# Nanobody substitutions against Ubiquitin-related modifier 1

The target was Ubiquitin-related modifier 1: MTELNITLQFSGGMELLFDKQIEIKTSIPSEINGVKTTMKELIEFVKDKHLKERPELFVDGDTVRPGILVLINDADWELEGELEYEVAEGDKIVFISTLHGG

The starting nanobody, numbered sequentially rather than by an antibody scheme, was: EVQLLESGGGEVQPGGSLRLSCAASGFTLSDDLMSWYRQAPGKQREWVSYITGGGEIGYAESVKGRFTISRDNAKNTLYLQMSSLRAEDTAVYYCAKFNPDGTPPGGGGRRSVWGQGTLVTVKP

In silico complex, binder last:
């Protein structure tokens, strides 16, 4: 099983949901249940493995909350296929939002 | 109604500078995630810069060190200061607002709101 080494970055208050980590270097399988790993699987992985609190501020269904900007290697994921983008070795994925702490 | 109006584009020589403005109405710009994008004719739109409500800033590698994003809360206006301009910076520049978290669940809110753009031409 091939693993992909990726970098996750968080900004705009998103890092508060991840124990104040602004960057996480991690790995994820290239396939999950016989299906190539896409951003859909990556978002679930991030939620399950790294998110510390308040999942409603990160996910909405099987995607990120509206108002989170997602960048894949400095490109807006809207241009890369969003949830269907196939994650690749060395990818840098950035989640940016404005979170207003209470 | 949320609206964004870009201005400040024009023609400039290589190495020159321009400051783009994005006037916002219908929301408080300083509370939201704001971005600049650009699109050259016949090319895909590309991300340029963001600024968050907390003031965190990012730039695409192609513009880092040459462009500066900022805002003026009193004028509810976003800026992009461009310097050391190159021919490849020629594009229509757009500002964008991401829909804030907290819109009604399942509502018809847009994920982003865009202005009409302002053209920057860097003469060869």
């Amino acid at each position: 099983m091939t693993e992909l080494n990726i970098t996750l970055q968080f900004s705009g208050g998103m890092e508060l949901l991840f124990d104040k980590q602004i960057e996480i270097k991690t790995s994820i399988p290239s396939e999950i249940n016989g299906v190539k790993t896409t951003m859909k699987e990556l978002i679930e992985f991030v939620k399950d493995k790294h998110l510390k609190e308040r999942p409603e501020l990160f996910v909405d269904g099987d995607t990120v909350r509206p108002g989170i900007l997602v960048l894949i290697n400095d490109a807006d994921w809207e241009l890369e296929g969003e949830l269907e983008y196939e994650v690749a070795e060395g990818d840098k994925i950035v989640f940016i939002s404005t979170l207003h702490g209470g | 109604e949320v609206q964004l109006l870009e201005s400040g584009g024009g023609e400039v020589q290589p190495g020159g500078s321009l400051r783009l403005s994005c006037a916002a109405s219908g929301f408080t710009l300083s509370d939201d995630l704001m971005s600049w994008y650009r699109q050259a004719p016949g090319k895909q739109r590309e991300w340029v810069s963001y600024i968050t409500g907390g003031g965190e800033i990012g730039y695409a590698e192609s513009v880092k060190g040459r462009f500066t994003i900022s805002r003026d809360n009193a004028k509810n206006t976003l800026y992009l200061q461009m310097s050391s301009l190159r021919a490849e910076d020629t594009a229509v520049y757009y500002c964008a607002k991401f829909n804030p978290d907290g819109t009604p669940p399942g509502g018809g809110g847009r994920r982003s709101v865009w202005g009409q753009g302002t053209l920057v031409t860097v003469k060869p």

All structures and effects described here came from computation, and none was measured in the laboratory.

## Trial 1: D32G and L33V

The CDR1 pair D32G and L33V underperformed the starting design in silico and was dropped. Binder L33 had rested against target L69 and I96 and made a backbone hydrogen bond to T98, whereas valine kept only I96 in a shifted pose. Position 32 grazed the target either way, so valine's shorter reach was the likelier cause.

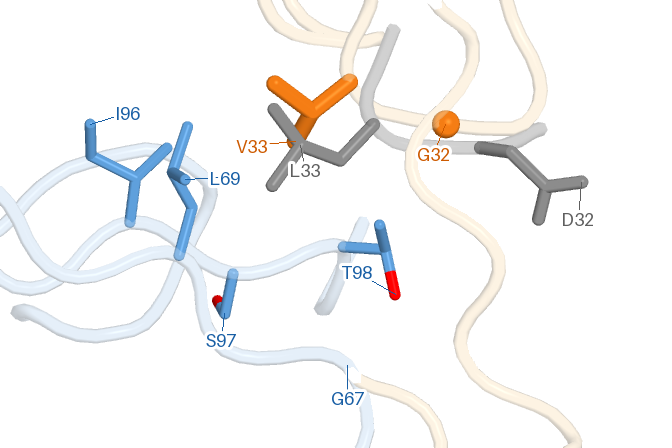
L33V and D32G near target L69, I96 and T98, with old side chains in gray, new ones in orange and target residues in blue. In every panel, a dashed line is a polar contact in that particular model; the text counts only contacts that most of the models share.

## Trial 2: E56Y

Computed binding went up with E56Y in CDR2, and this variant became the current lead. The glutamate had hydrogen-bonded to target S11 and G12 but lay near the like charge of E15. Tyrosine covered target S11, G12, G13 and E15 and hydrogen-bonded to E15, suggesting that an uncharged ring suited this glycine-rich patch. The pose also shifted, exchanging several contacts elsewhere.

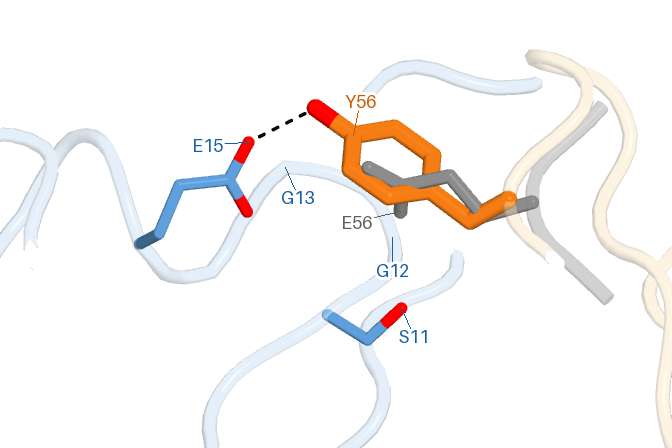
E56Y beside target S11, G12, G13 and E15.

## Trial 3: I57T and F98H

Combining I57T with F98H was predicted to be deleterious, so the current lead stayed. Binder F98 in CDR3 had packed against target G67, I68, L69 and T98, but the more polar histidine only brushed G67 and L69. The pose moved, and binder Y56 lost target S11 and E15. Position 57 had no stable contact, which pointed toward the histidine.

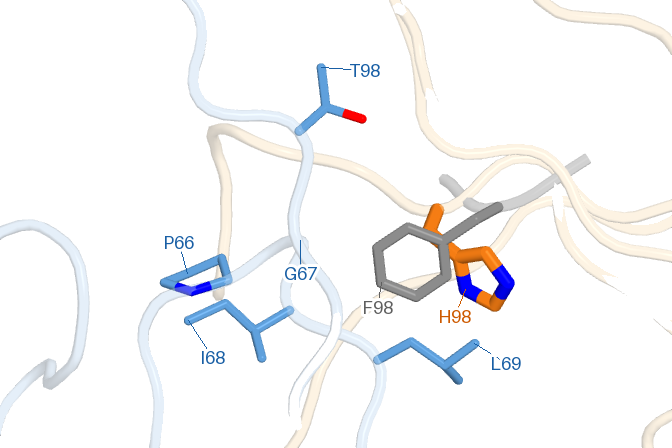
F98H with target G67, I68, L69 and T98.

## Trial 4: P100L and D101M

The CDR3 substitutions P100L and D101M were predicted to be neutral together and were not kept. Leucine gave up proline's backbone hydrogen bond to target G67, and methionine lost aspartate's glancing contact with target P66. Neither hydrophobic side chain found a surface to settle against.

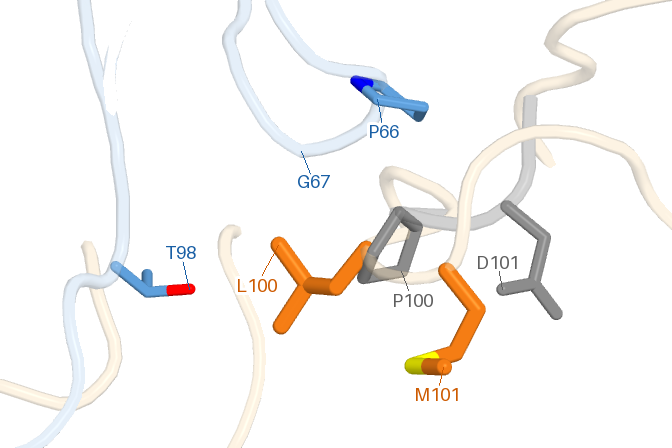
P100L and D101M near target P66, G67 and T98.

## Trial 5: Y56R and F98T

With Y56R and F98T, the modelled interaction became much weaker than the current lead's. No reliable pose emerged, so the new contacts were unknown. Arginine might have complemented target E15, but the pair removed two well-packed aromatic rings, and their effects could not be separated.

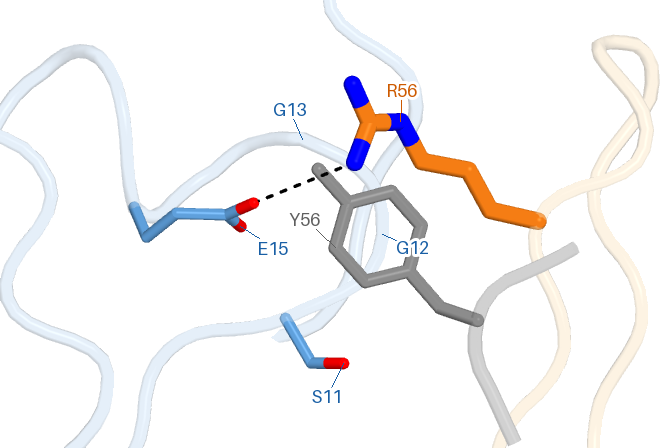
Y56R with target S11, G12, G13 and E15.

## Trial 6: S35G and R111E

The predicted effect of S35G with R111E was strongly negative, and both were discarded. Binder S35 had only skimmed target L69, as binder R111 had target P66. The variant could not be placed with confidence, and those light contacts did not explain so large a loss.

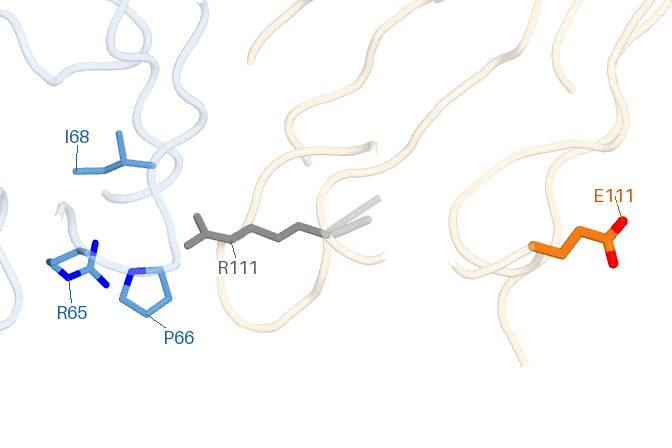
R111E, laid onto the earlier design's pose, near target R65, P66 and I68.

## Trial 7: Y56N and R110N

The variant carrying Y56N and R110N underperformed the current lead in silico. The small asparagine at 56 scarcely reached target S11, G12 and G13 and lost E15. Position 110 stayed at the margin, but gave up a positive charge near target E78. Either change could have contributed.

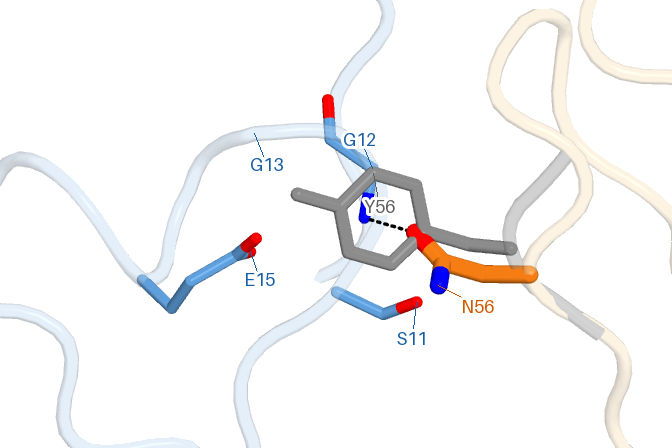
Y56N beside target S11, G12, G13 and E15.

## Trial 8: I57T

I57T alone left computed binding about level and was not adopted. Neither residue engaged the target consistently. This strengthened the inference that F98H had caused the decline in trial 3.

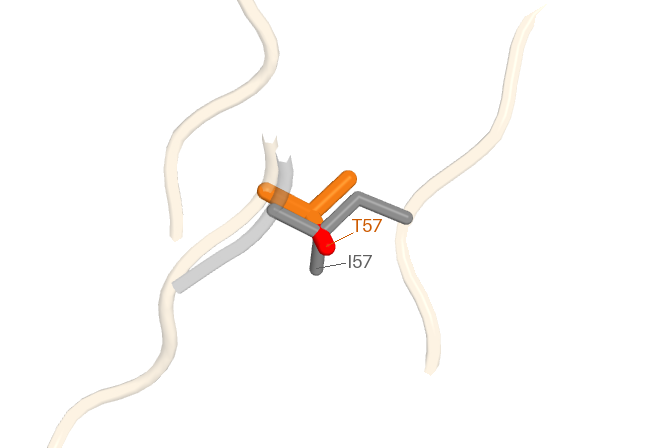
I57T, with no target residue close enough to draw.

## Trial 9: F98D

Computed binding went down sharply with F98D, which was rejected. The variant had no dependable pose. As a single substitution, it isolated the importance of binder F98, probably because a short, charged side chain could not replace a ring against the largely nonpolar surface around target I68 and L69.

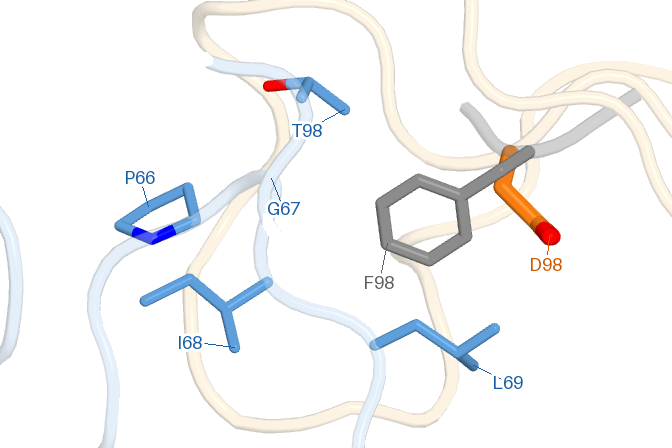
F98D with target G67, I68, L69 and T98.

## Trial 10: D31N and Y50D

Together, D31N and Y50D were predicted to be highly deleterious, leaving the current lead in place. Binder Y50 in CDR2 had hydrogen-bonded to target S11 and leaned on I96, while binder D31 hardly met target G101. Putting a charge beside I96 was the more plausible problem, although no trustworthy pose was available to support this.

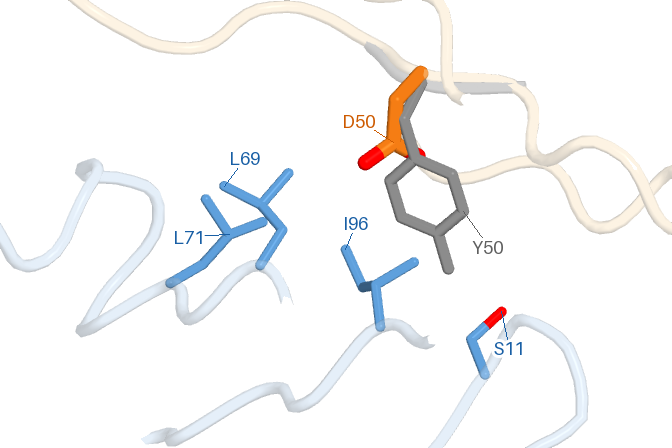
Y50D, laid onto the earlier design's pose, near target S11, L69, L71 and I96.

## Trial 11: F98H and R110G

The modelled interaction got weaker with F98H and R110G, and neither was retained. In a shifted pose, histidine held only target L69 among phenylalanine's partners, and glycine lost arginine's faint contact with target E78. Histidine again appeared to fill the site poorly, though R110G may have shared the blame.

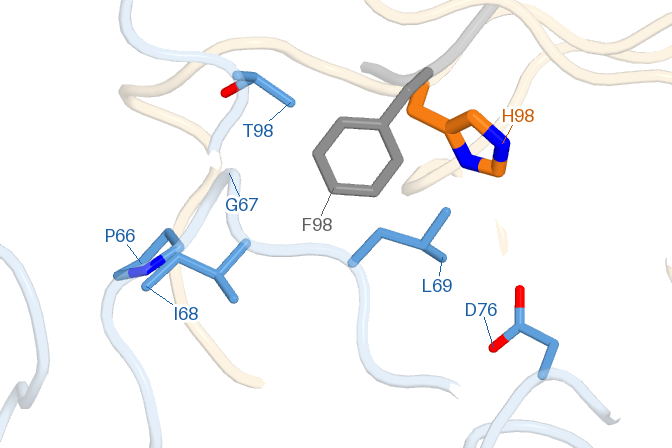
F98H near target G67, I68, L69, D76 and T98.

## Trial 12: P104R and G109L

The CDR3 pair P104R and G109L far outperformed the current lead in silico, and both were carried forward alongside E56Y. Where glycine had merely grazed target E78, binder L109 nestled against D76, E78 and L79 and made backbone hydrogen bonds to D76 and E78. Binder G108 also gained a backbone hydrogen bond to target D76, and binder R110 a salt bridge to target E82.

Leucine may have anchored a flexible loop so that its backbone could meet these acidic residues. Position 104 had no lasting contact before or after, but an effect on loop shape or charge could not be excluded.

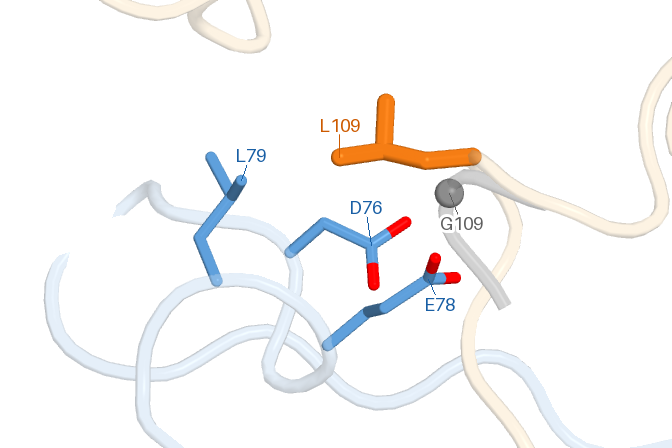
G109L beside target D76, E78 and L79.

## Trial 13: Y56E and F98P

Y56E with F98P had a strongly negative predicted effect relative to the new lead and was set aside. Glutamate lost tyrosine's packing and restored a like charge near target E15. Proline retained only target T98, and binder R111 lost its hydrogen bond to the backbone of target P66, possibly because proline distorted CDR3.

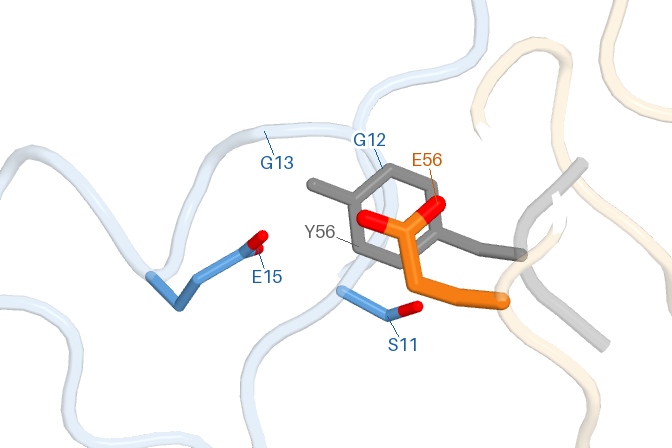
Y56E with target S11, G12, G13 and E15.

## Trial 14: Y56E and T103I

Paired with T103I, Y56E was predicted to be neutral, and the current lead was unchanged. Glutamate again sat near target E15, while position 103 formed no steady contact. The comparison implicated F98P in the previous trial. It also suggested that Y56 mattered less once CDR3 had its added contacts, unless T103I compensated indirectly.

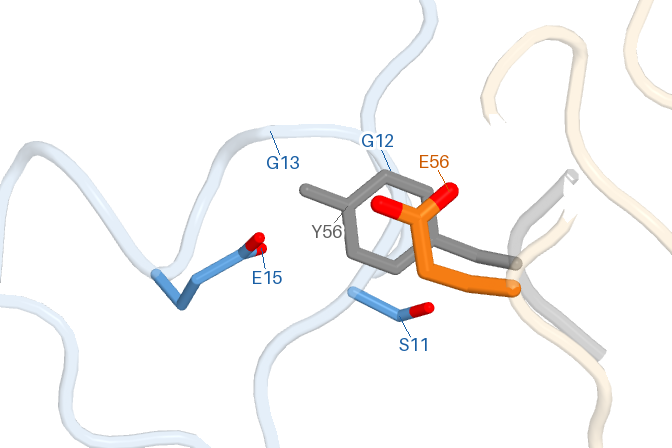
Y56E near target S11, G12, G13 and E15.

## Trial 15: G53T and G108Y

G53T and G108Y made the modelled interaction much weaker and were not kept. Threonine in CDR2 lightly touched target T98 and H100, while tyrosine traded glycine's backbone hydrogen bond to target D76 for contact with L69. Binder L33, Q44 and F98 lost their packing against target I96, L79 and I68, respectively. The bulky ring may have crowded the interface.

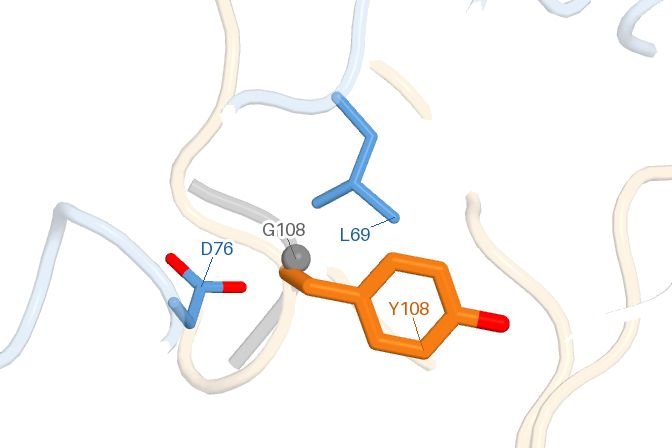
G108Y with target L69 and D76.

## Trial 16: G53P

Computed binding was essentially unchanged by G53P, so glycine stayed. Proline rested against target H100, where glycine had made no stable contact, but the added packing brought no predicted gain.

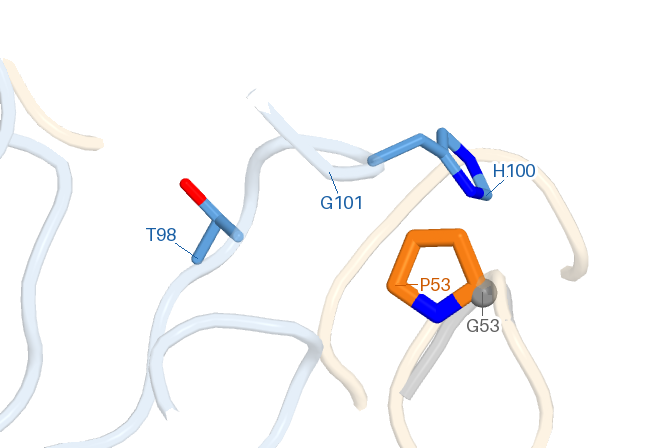
G53P near target T98, H100 and G101.

## Trial 17: G106P

G106P underperformed the current lead in silico and was dropped. This CDR3 glycine had only brushed target W77 and E82, yet replacing it cost the backbone hydrogen bonds from binder G108 to target D76 and from binder L109 to target D76 and E78. Proline's restricted backbone probably reshaped the loop, and a new hydrogen bond from binder Y56 to target G13 did not make up for it.

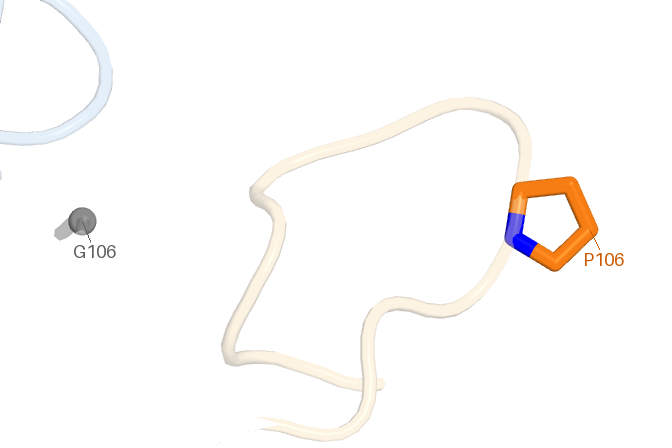
G106P, with the old binder laid onto the new pose and no target residue close enough to draw.

## The final design: E56Y, P104R and G109L

The best design came from trial 12 and far outperformed the start in silico, with moderate confidence in its predicted interface.

Its sequence was: EVQLLESGGGEVQPGGSLRLSCAASGFTLSDDLMSWYRQAPGKQREWVSYITGGGYIGYAESVKGRFTISRDNAKNTLYLQMSSLRAEDTAVYYCAKFNPDGTRPGGGLRRSVWGQGTLVTVKP

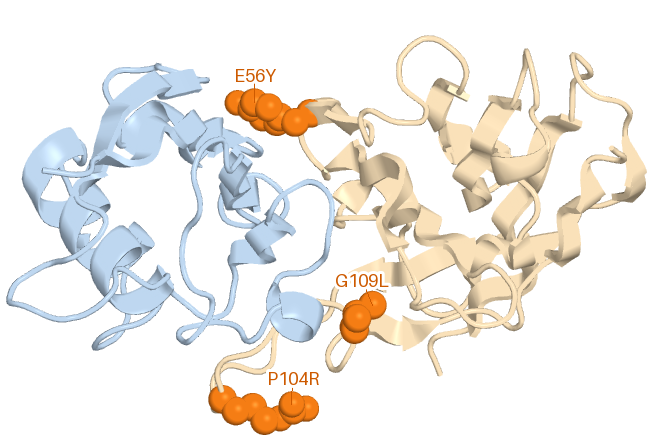
The final complex, with the target in pale blue, the binder in pale orange and the side chains from E56Y, P104R and G109L as orange spheres.

## What the predictions favored

The predictions favored hydrophobic and aromatic side chains over target L69, L71 and I96, supplied by binder L33, W47, Y50 and F98. Evidence was firmest for phenylalanine at 98, since every variant replacing it fared worse. Tyrosine at 56 suited target S11, G12, G13 and E15, although it appeared dispensable after the CDR3 substitutions.

Against the target's acidic D76, E78 and E82, the models favored a CDR3 with glycines at 106 to 108, backbone hydrogen bonds from 107 to 110, leucine at 109 reaching target L79, and arginine at 110 forming salt bridges. The leucine was only ever tested alongside R104.

The predictions argued against polar residues or proline at binder position 98, and against proline at 106. Less certainly, because the substitutions came in pairs, they also disfavored a shorter side chain at 33, aspartate at 50, a bulky ring at 108, and S35G combined with R111E.